# Shaping a nanobody against a bacterial DUF4186 protein

Our target is a bacterial DUF4186 domain-containing protein: MDQLFAALAKSTFRGKFHLRAKDLHYLHTKGLPVMREHAADFVGKRLAGAVIANDGKQTPYAGHPVFVAQHATACCCRGCLQKWHGIAQGRLLSNEEQHYIVEVLMRWLNQELSRPSNQGRVRYE

Our starting nanobody is: QVQLVESGGGVVQPGRSLRLSCAASGFTFSPYFWGWYRQAPGKQRELVASIHEGLGLINYADSVKGRFTISRDNSKNTMYLQMNSLKPEDTAVYYCATGLLGGPYGEFYWGQGTQVTVSS

Computed backbone of the complex, before any changes:
Amino acid sequence: MDQLFAALAKSTFRGKFHLRAKDLHYLHTKGLPVMREHAADFVGKRLAGAVIANDGKQTPYAGHPVFVAQHATACCCRGCLQKWHGIAQGRLLSNEEQHYIVEVLMRWLNQELSRPSNQGRVRYE
Amino acid sequence: QVQLVESGGGVVQPGRSLRLSCAASGFTFSPYFWGWYRQAPGKQRELVASIHEGLGLINYADSVKGRFTISRDNSKNTMYLQMNSLKPEDTAVYYCATGLLGGPYGEFYWGQGTQVTVSS
């Protein structure tokens, strides 16, 4: 996983994705354990299928912190999962593969929370 | 085996205080996340307060800011929630949750919950 994140840090396209103020607020309101529950649900319902007619278009770019994480980590579609993670298209994702994807997403979300610029965007009063 | 045990719940009058504890055991890695959640009957579980370890990032729900204080004692692997100026709307089952540094980021552990009741 460390090698994956080192490669993601070098990608201009993947490196441009960051949580914005609305996403950070939602994440702080729900907390990391609930974000994990949402991530598992999205992965199981939107990505796990063997054949997806609109592969490459099923993950929104905004509206939930997990969606941003999926684009930032190349977990947004089955084509990206094959290219970046070595997870073959054309079959159901195993439970182990789904757990791995969720772990990648959660690591990225935790990393975003630790950025100094994000610590100043959501303040408690 | 990882275990979280909450304690300190009870029945108190409005305006009083309680201190909840969450004792963690069975870890081979240090927690990177500590959180208190609560769930009132018929409502969704909501985050009350959290600590992100190493960064010192502390978060509170708006409804508890200024009244509740989250803290921890690393020597005892214990998290605390000091609840002052308690209100009837604070009545809920309170759960602690932790995530482990160096382990899977997608895994969180939950306690069994402790009841807090604030009534006249």

The site is mostly helical and spans two stretches of the target. One holds the hydrophobic pair Leu32 and Pro33 alongside the charged Arg36 and Glu37; the other includes Met106, Asn110 and Leu113. We number each chain sequentially, without an antibody numbering scheme.

All structures and binding changes here come from computation, with nothing measured at the bench. Each design is made from, and compared with, the best so far, which we call the working design.

## Gly103Asn

We begin in CDR3 with Gly103Asn, which is predicted to bind far more weakly. The glycine has no consistent target contact, yet the mutant cannot be placed reliably. Contacts don't explain this; perhaps the loop needs a backbone shape that glycine adopts easily.

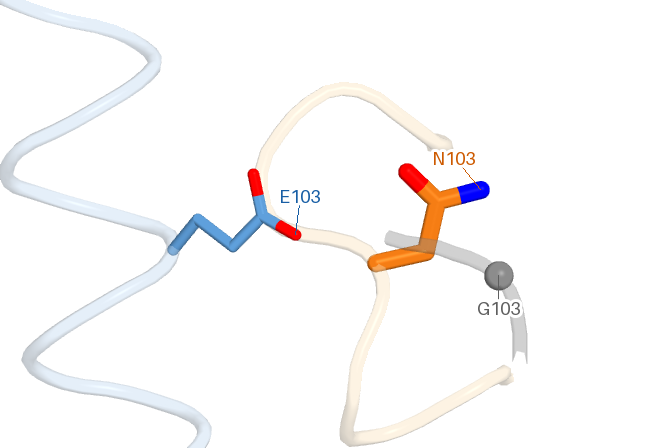
Gly103Asn overlaid on the earlier pose near target Glu103, with the old residue gray, the new one orange and the target blue. In every panel, a dashed line is a polar contact in that particular model; the text goes by what most predictions agree on, which may be fewer bonds.

## Gly106Lys and Phe108Ile

Pairing Gly106Lys with Phe108Ile in CDR3 is computed to be strongly unfavorable. Beforehand, the glycine's backbone hydrogen-bonds to target Arg36, and the phenylalanine rests against target Leu32, Pro33, Arg36 and Met106. Afterward, no convincing complex emerges. A positive charge near arginine or the missing ring could be responsible.

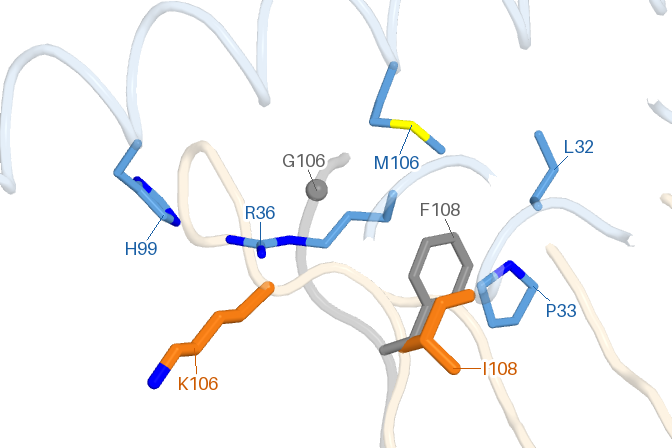
Gly106Lys and Phe108Ile on the earlier pose, with target Leu32, Pro33, Arg36 and Met106.

## Phe108Arg

Phe108Arg alone is predicted to diminish binding sharply. The binding geometry becomes uncertain, plausibly because we have put a charge into a largely hydrophobic patch, beside the target's own positive Arg36.

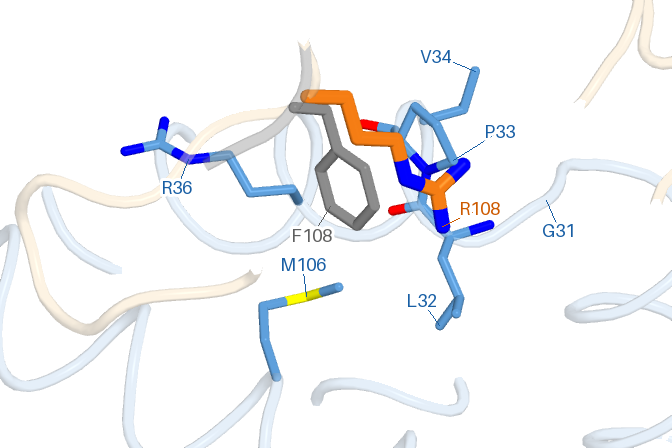
Phe108Arg on the earlier pose, among target Leu32, Pro33, Arg36 and Met106.

## Phe108Trp

What about another aromatic? Phe108Trp is also expected to reduce affinity greatly, and it yields no dependable pose. Aromatic character seems insufficient, and the larger indole may not fit where the phenyl ring sits. We stay with the starting sequence.

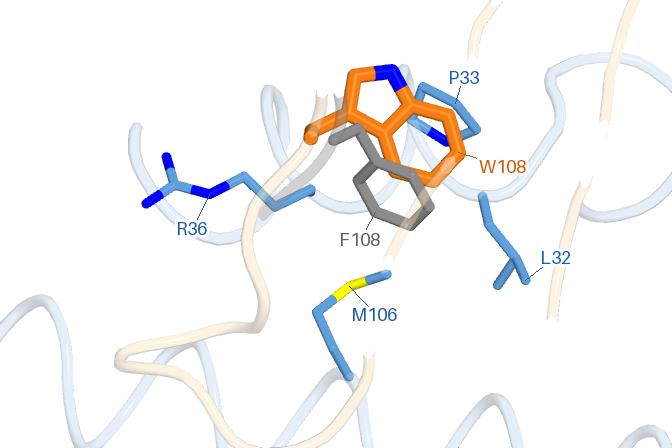
Phe108Trp on the earlier pose, beside target Leu32, Pro33, Arg36 and Met106.

## Leu55Ile

In CDR2, Leu55Ile is predicted to bind more tightly and becomes the working design. Both side chains lie against target Leu113 and Ser114. Since size and partners are unchanged, moving the branch nearer the backbone may improve the fit or steady the loop.

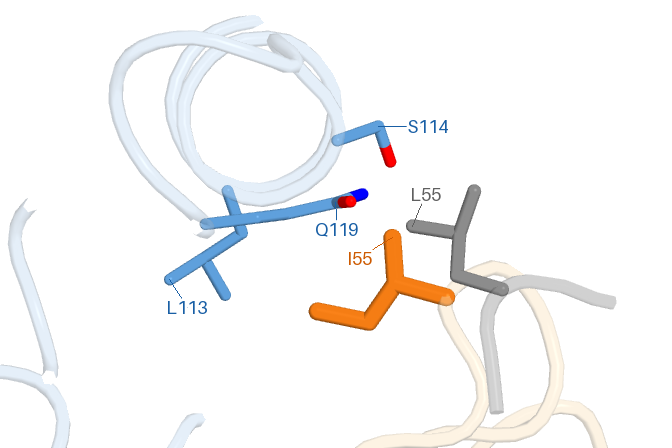
Leu55Ile beside target Leu113, Ser114 and Gln119.

## Gly106Leu

Back in CDR3, Gly106Leu is computed to be highly unfavorable. Where glycine offers its backbone to target Arg36, the leucine design has no trustworthy placement. Such a close backbone approach may leave little room for a side chain.

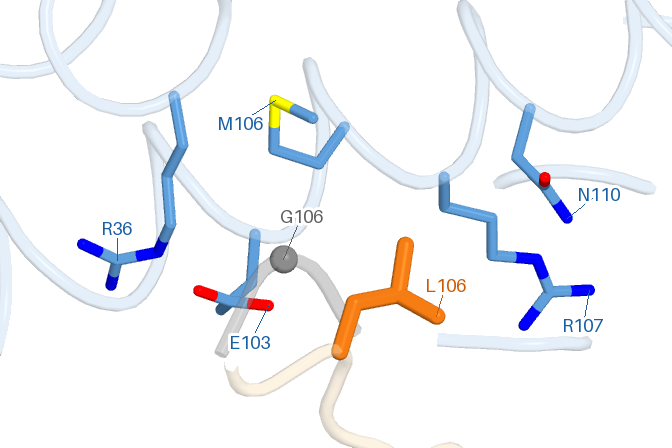
Gly106Leu with target Arg36, Glu103 and Met106.

## Gly106Glu

Gly106Glu is predicted to bind much more weakly. You might imagine a salt bridge to target Arg36 supplementing the backbone hydrogen bond, but no reliable complex appears. Hydrophobic and acidic replacements fare alike, suggesting that glycine's smallness or flexibility is what matters.

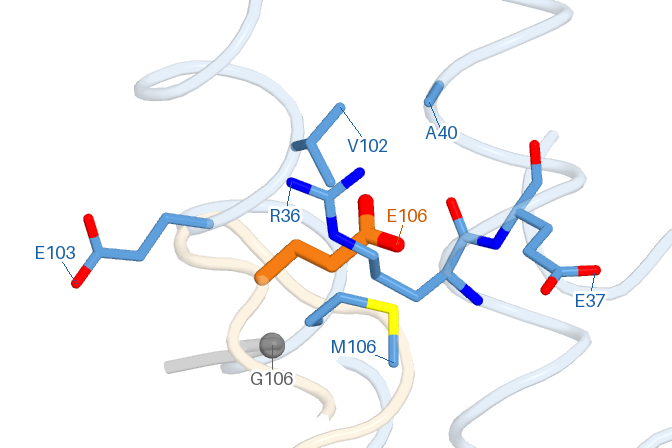
Gly106Glu on the earlier pose, near target Arg36, Glu37 and Glu103.

## Leu57Ile and Tyr105Arg

Combining Leu57Ile in CDR2 with Tyr105Arg in CDR3 is expected to reduce affinity steeply. In the working design, the leucine only grazes target His28, while the tyrosine lies along target Glu103, Arg107 and Asn110, its backbone hydrogen-bonded to that glutamate. The mutant's pose is unresolved. Losing tyrosine is the likelier cause, though we cannot separate the two.

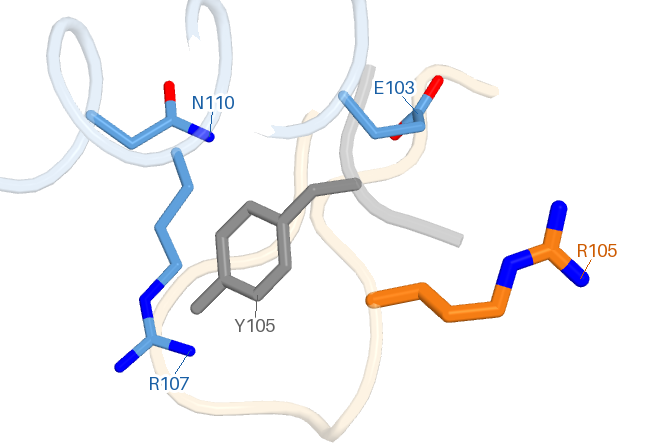
Tyr105Arg with target Glu103, Arg107 and Asn110.

## Tyr105Glu

Tyr105Glu by itself is predicted to diminish binding severely, again leaving the pose in doubt. Glutamate could in principle keep the backbone hydrogen bond, but it gives up the ring's broad surface and may repel target Glu103.

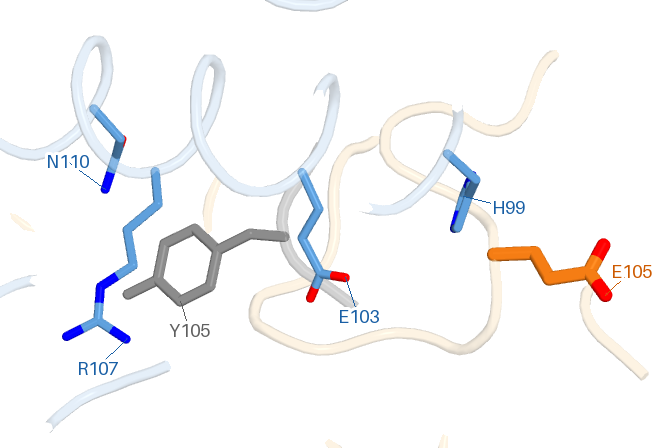
Tyr105Glu on the earlier pose, near target His99, Glu103, Arg107 and Asn110.

## Ile55Val and Phe108Ile

The design with Ile55Val and Phe108Ile is predicted to bind far more weakly. It trims hydrophobic side chains facing target Leu113 and the target's Leu32 patch, respectively, and its new contacts cannot be assigned. Other replacements of binder Phe108 make that position the main suspect, but valine may contribute.

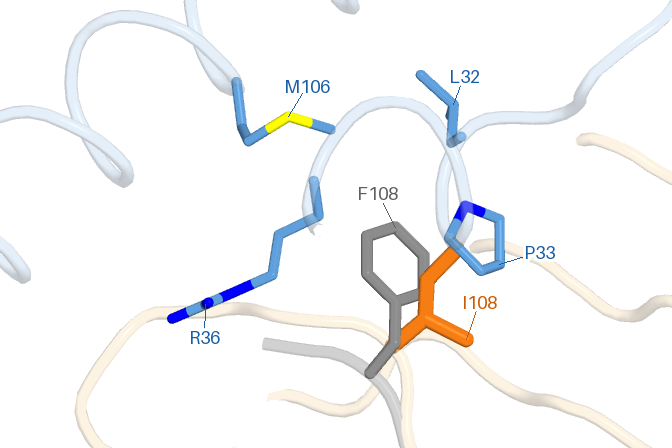
Phe108Ile on the earlier pose, with target Leu32, Pro33, Arg36 and Met106.

## Phe33Tyr

In CDR1, Phe33Tyr is predicted to boost binding, so it joins Ile55 in the working design. Either ring sits against target Leu32 and Pro33, so the contacts leave the gain unexplained. The added hydroxyl may suit a partly exposed position while preserving the packing.

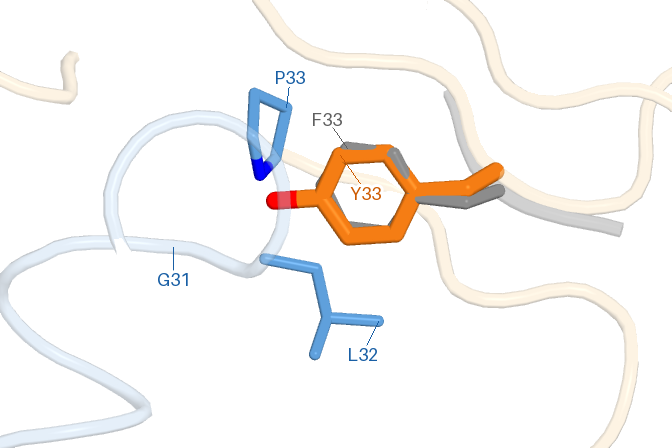
Phe33Tyr beside target Gly31, Leu32 and Pro33.

## Ile55Leu and Leu101Arg

Ile55Leu together with CDR3's Leu101Arg is expected to leave affinity about the same, and we keep the working design. Binder residue 55 still meets target Leu113 and Ser114, and neither residue at binder position 101 holds a lasting contact. Elsewhere, binder Tyr105 loses its backbone hydrogen bond to target Glu103. Since isoleucine was favored earlier, arginine might be offsetting its removal.

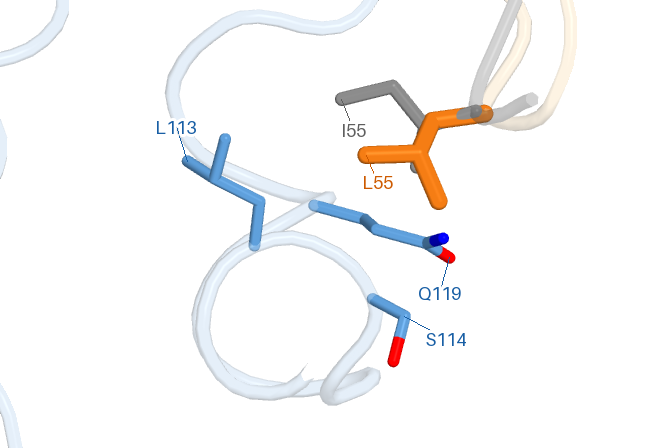
Ile55Leu with target Leu113, Ser114 and Gln119.

## Ile58Phe and Leu101Arg

Ile58Phe in CDR2, paired with Leu101Arg, is expected to enhance affinity, and we carry both forward. Binder residue 58 exchanges a glancing contact with target Tyr124 for one with Arg123, while the new arginine finds no steady partner. That explains little. An effect on loop shape or overall charge is possible, and neither mutation can take sole credit.

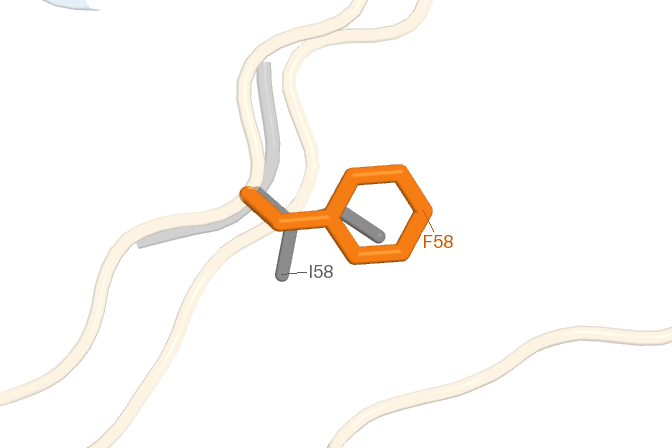
Ile58Phe, with no target residue near enough to be drawn.

## Tyr32Glu and His52Ala

Tyr32Glu in CDR1 with His52Ala in CDR2 is computed to be very unfavorable. The tyrosine only brushes target Leu32 and Asn110, whereas the histidine hydrogen-bonds to that asparagine. With both replaced, we get no credible pose. Removing the hydrogen bond, adding a charge near hydrophobic surface, or both could account for it.

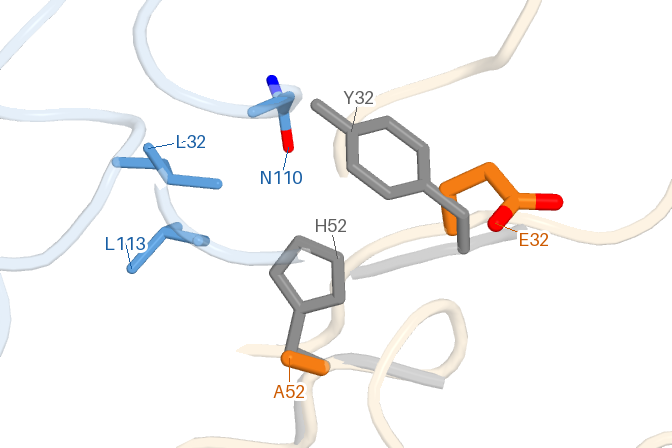
Tyr32Glu and His52Ala on the earlier pose, with target Leu32, Asn110 and Leu113.

## Phe108Val

Phe108Val is predicted to diminish binding greatly, and the complex is poorly defined. Valine is hydrophobic but probably too short to span target Leu32, Pro33, Arg36 and Met106. Smaller, larger and charged replacements all point toward a need for phenylalanine's particular shape.

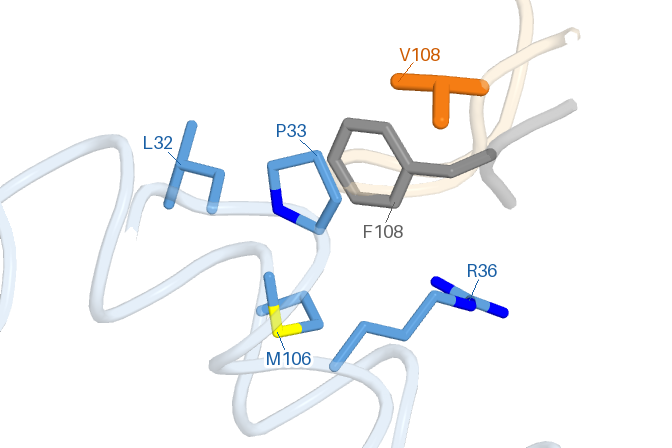
Phe108Val among target Leu32, Pro33, Arg36 and Met106.

## Tyr33Phe and Phe58Leu

Tyr33Phe with Phe58Leu is predicted to bind more weakly, so we keep neither. Binder residue 33 retains its contacts with target Leu32 and Pro33, while residue 58 loses its light touch on target Arg123. Binder Tyr105 gains contact with target Met106, a reminder that an added contact need not improve the prediction.

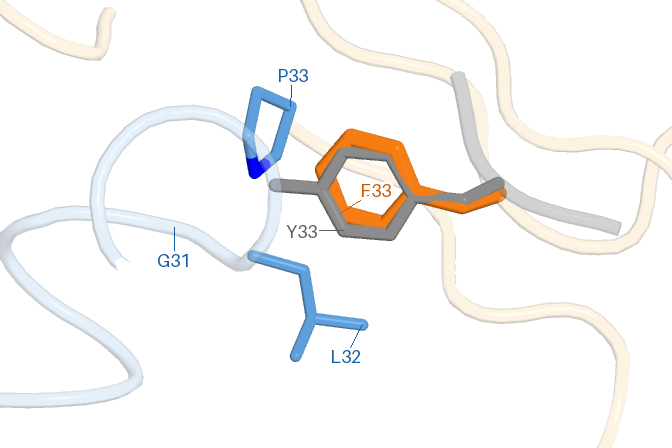
Tyr33Phe beside target Gly31, Leu32 and Pro33.

## Tyr33Phe and Gly102Thr

Tyr33Phe with CDR3's Gly102Thr is computed to be unfavorable and is set aside. The ring still meets target Leu32 and Pro33, and neither glycine nor threonine consistently reaches the target. This agrees with the earlier preference for tyrosine, although threonine could also constrain the loop.

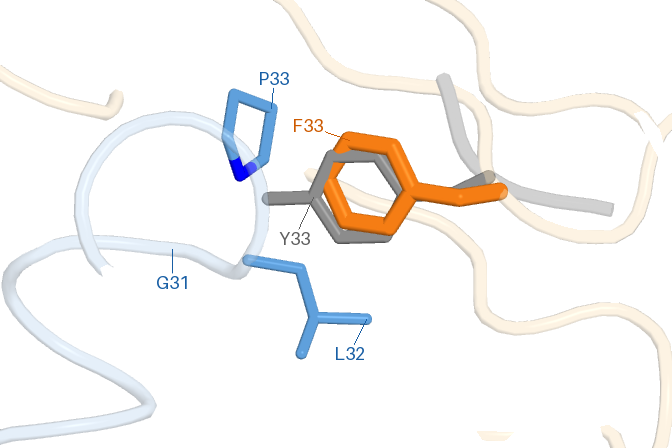
Tyr33Phe with target Gly31, Leu32 and Pro33.

## Phe33Tyr, Leu55Ile, Ile58Phe and Leu101Arg together

Our best design carries these four mutations and is predicted to bind far more tightly than the start, with a confidently modelled interface: QVQLVESGGGVVQPGRSLRLSCAASGFTFSPYYWGWYRQAPGKQRELVASIHEGIGLFNYADSVKGRFTISRDNSKNTMYLQMNSLKPEDTAVYYCATGLRGGPYGEFYWGQGTQVTVSS

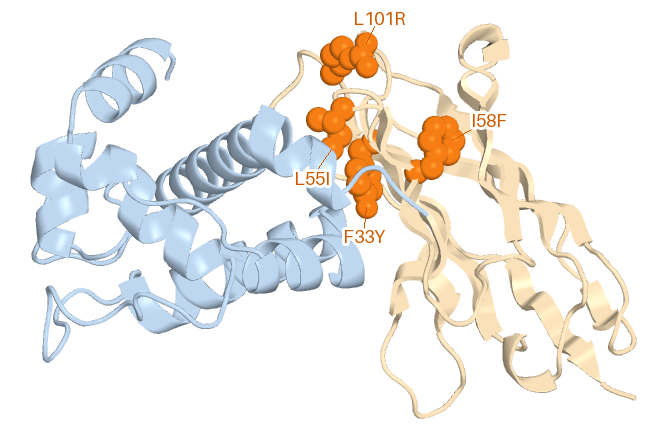
The whole complex, with the target pale blue, the binder pale orange and the side chains changed from the start as orange spheres.

So what does this target want? The predictions favor aromatic cover for its Leu32 and Pro33, specifically phenylalanine at binder position 108 and tyrosine at 33. They favor isoleucine at 55 against target Leu113 and Ser114, glycine at 106 presenting its backbone to target Arg36, and tyrosine at 105 along target Arg107. Binder Phe58 and Arg101 are favored as a pair, for unclear reasons.

Polar contacts complete the modelled interface, though none of these is tested alone. Binder His52 hydrogen-bonds to target Asn110, binder Tyr37 and Asn59 bond to the target backbone, and binder Arg45 and Glu107 form salt bridges with target Glu37 and Arg36, respectively.

On the binder, the predictions argue against resizing Phe108, putting charge at 105 or 108, and replacing Gly103 or Gly106. They favor preserving that stretch of CDR3 while refining the packing in CDR1 and CDR2 with closely related side chains.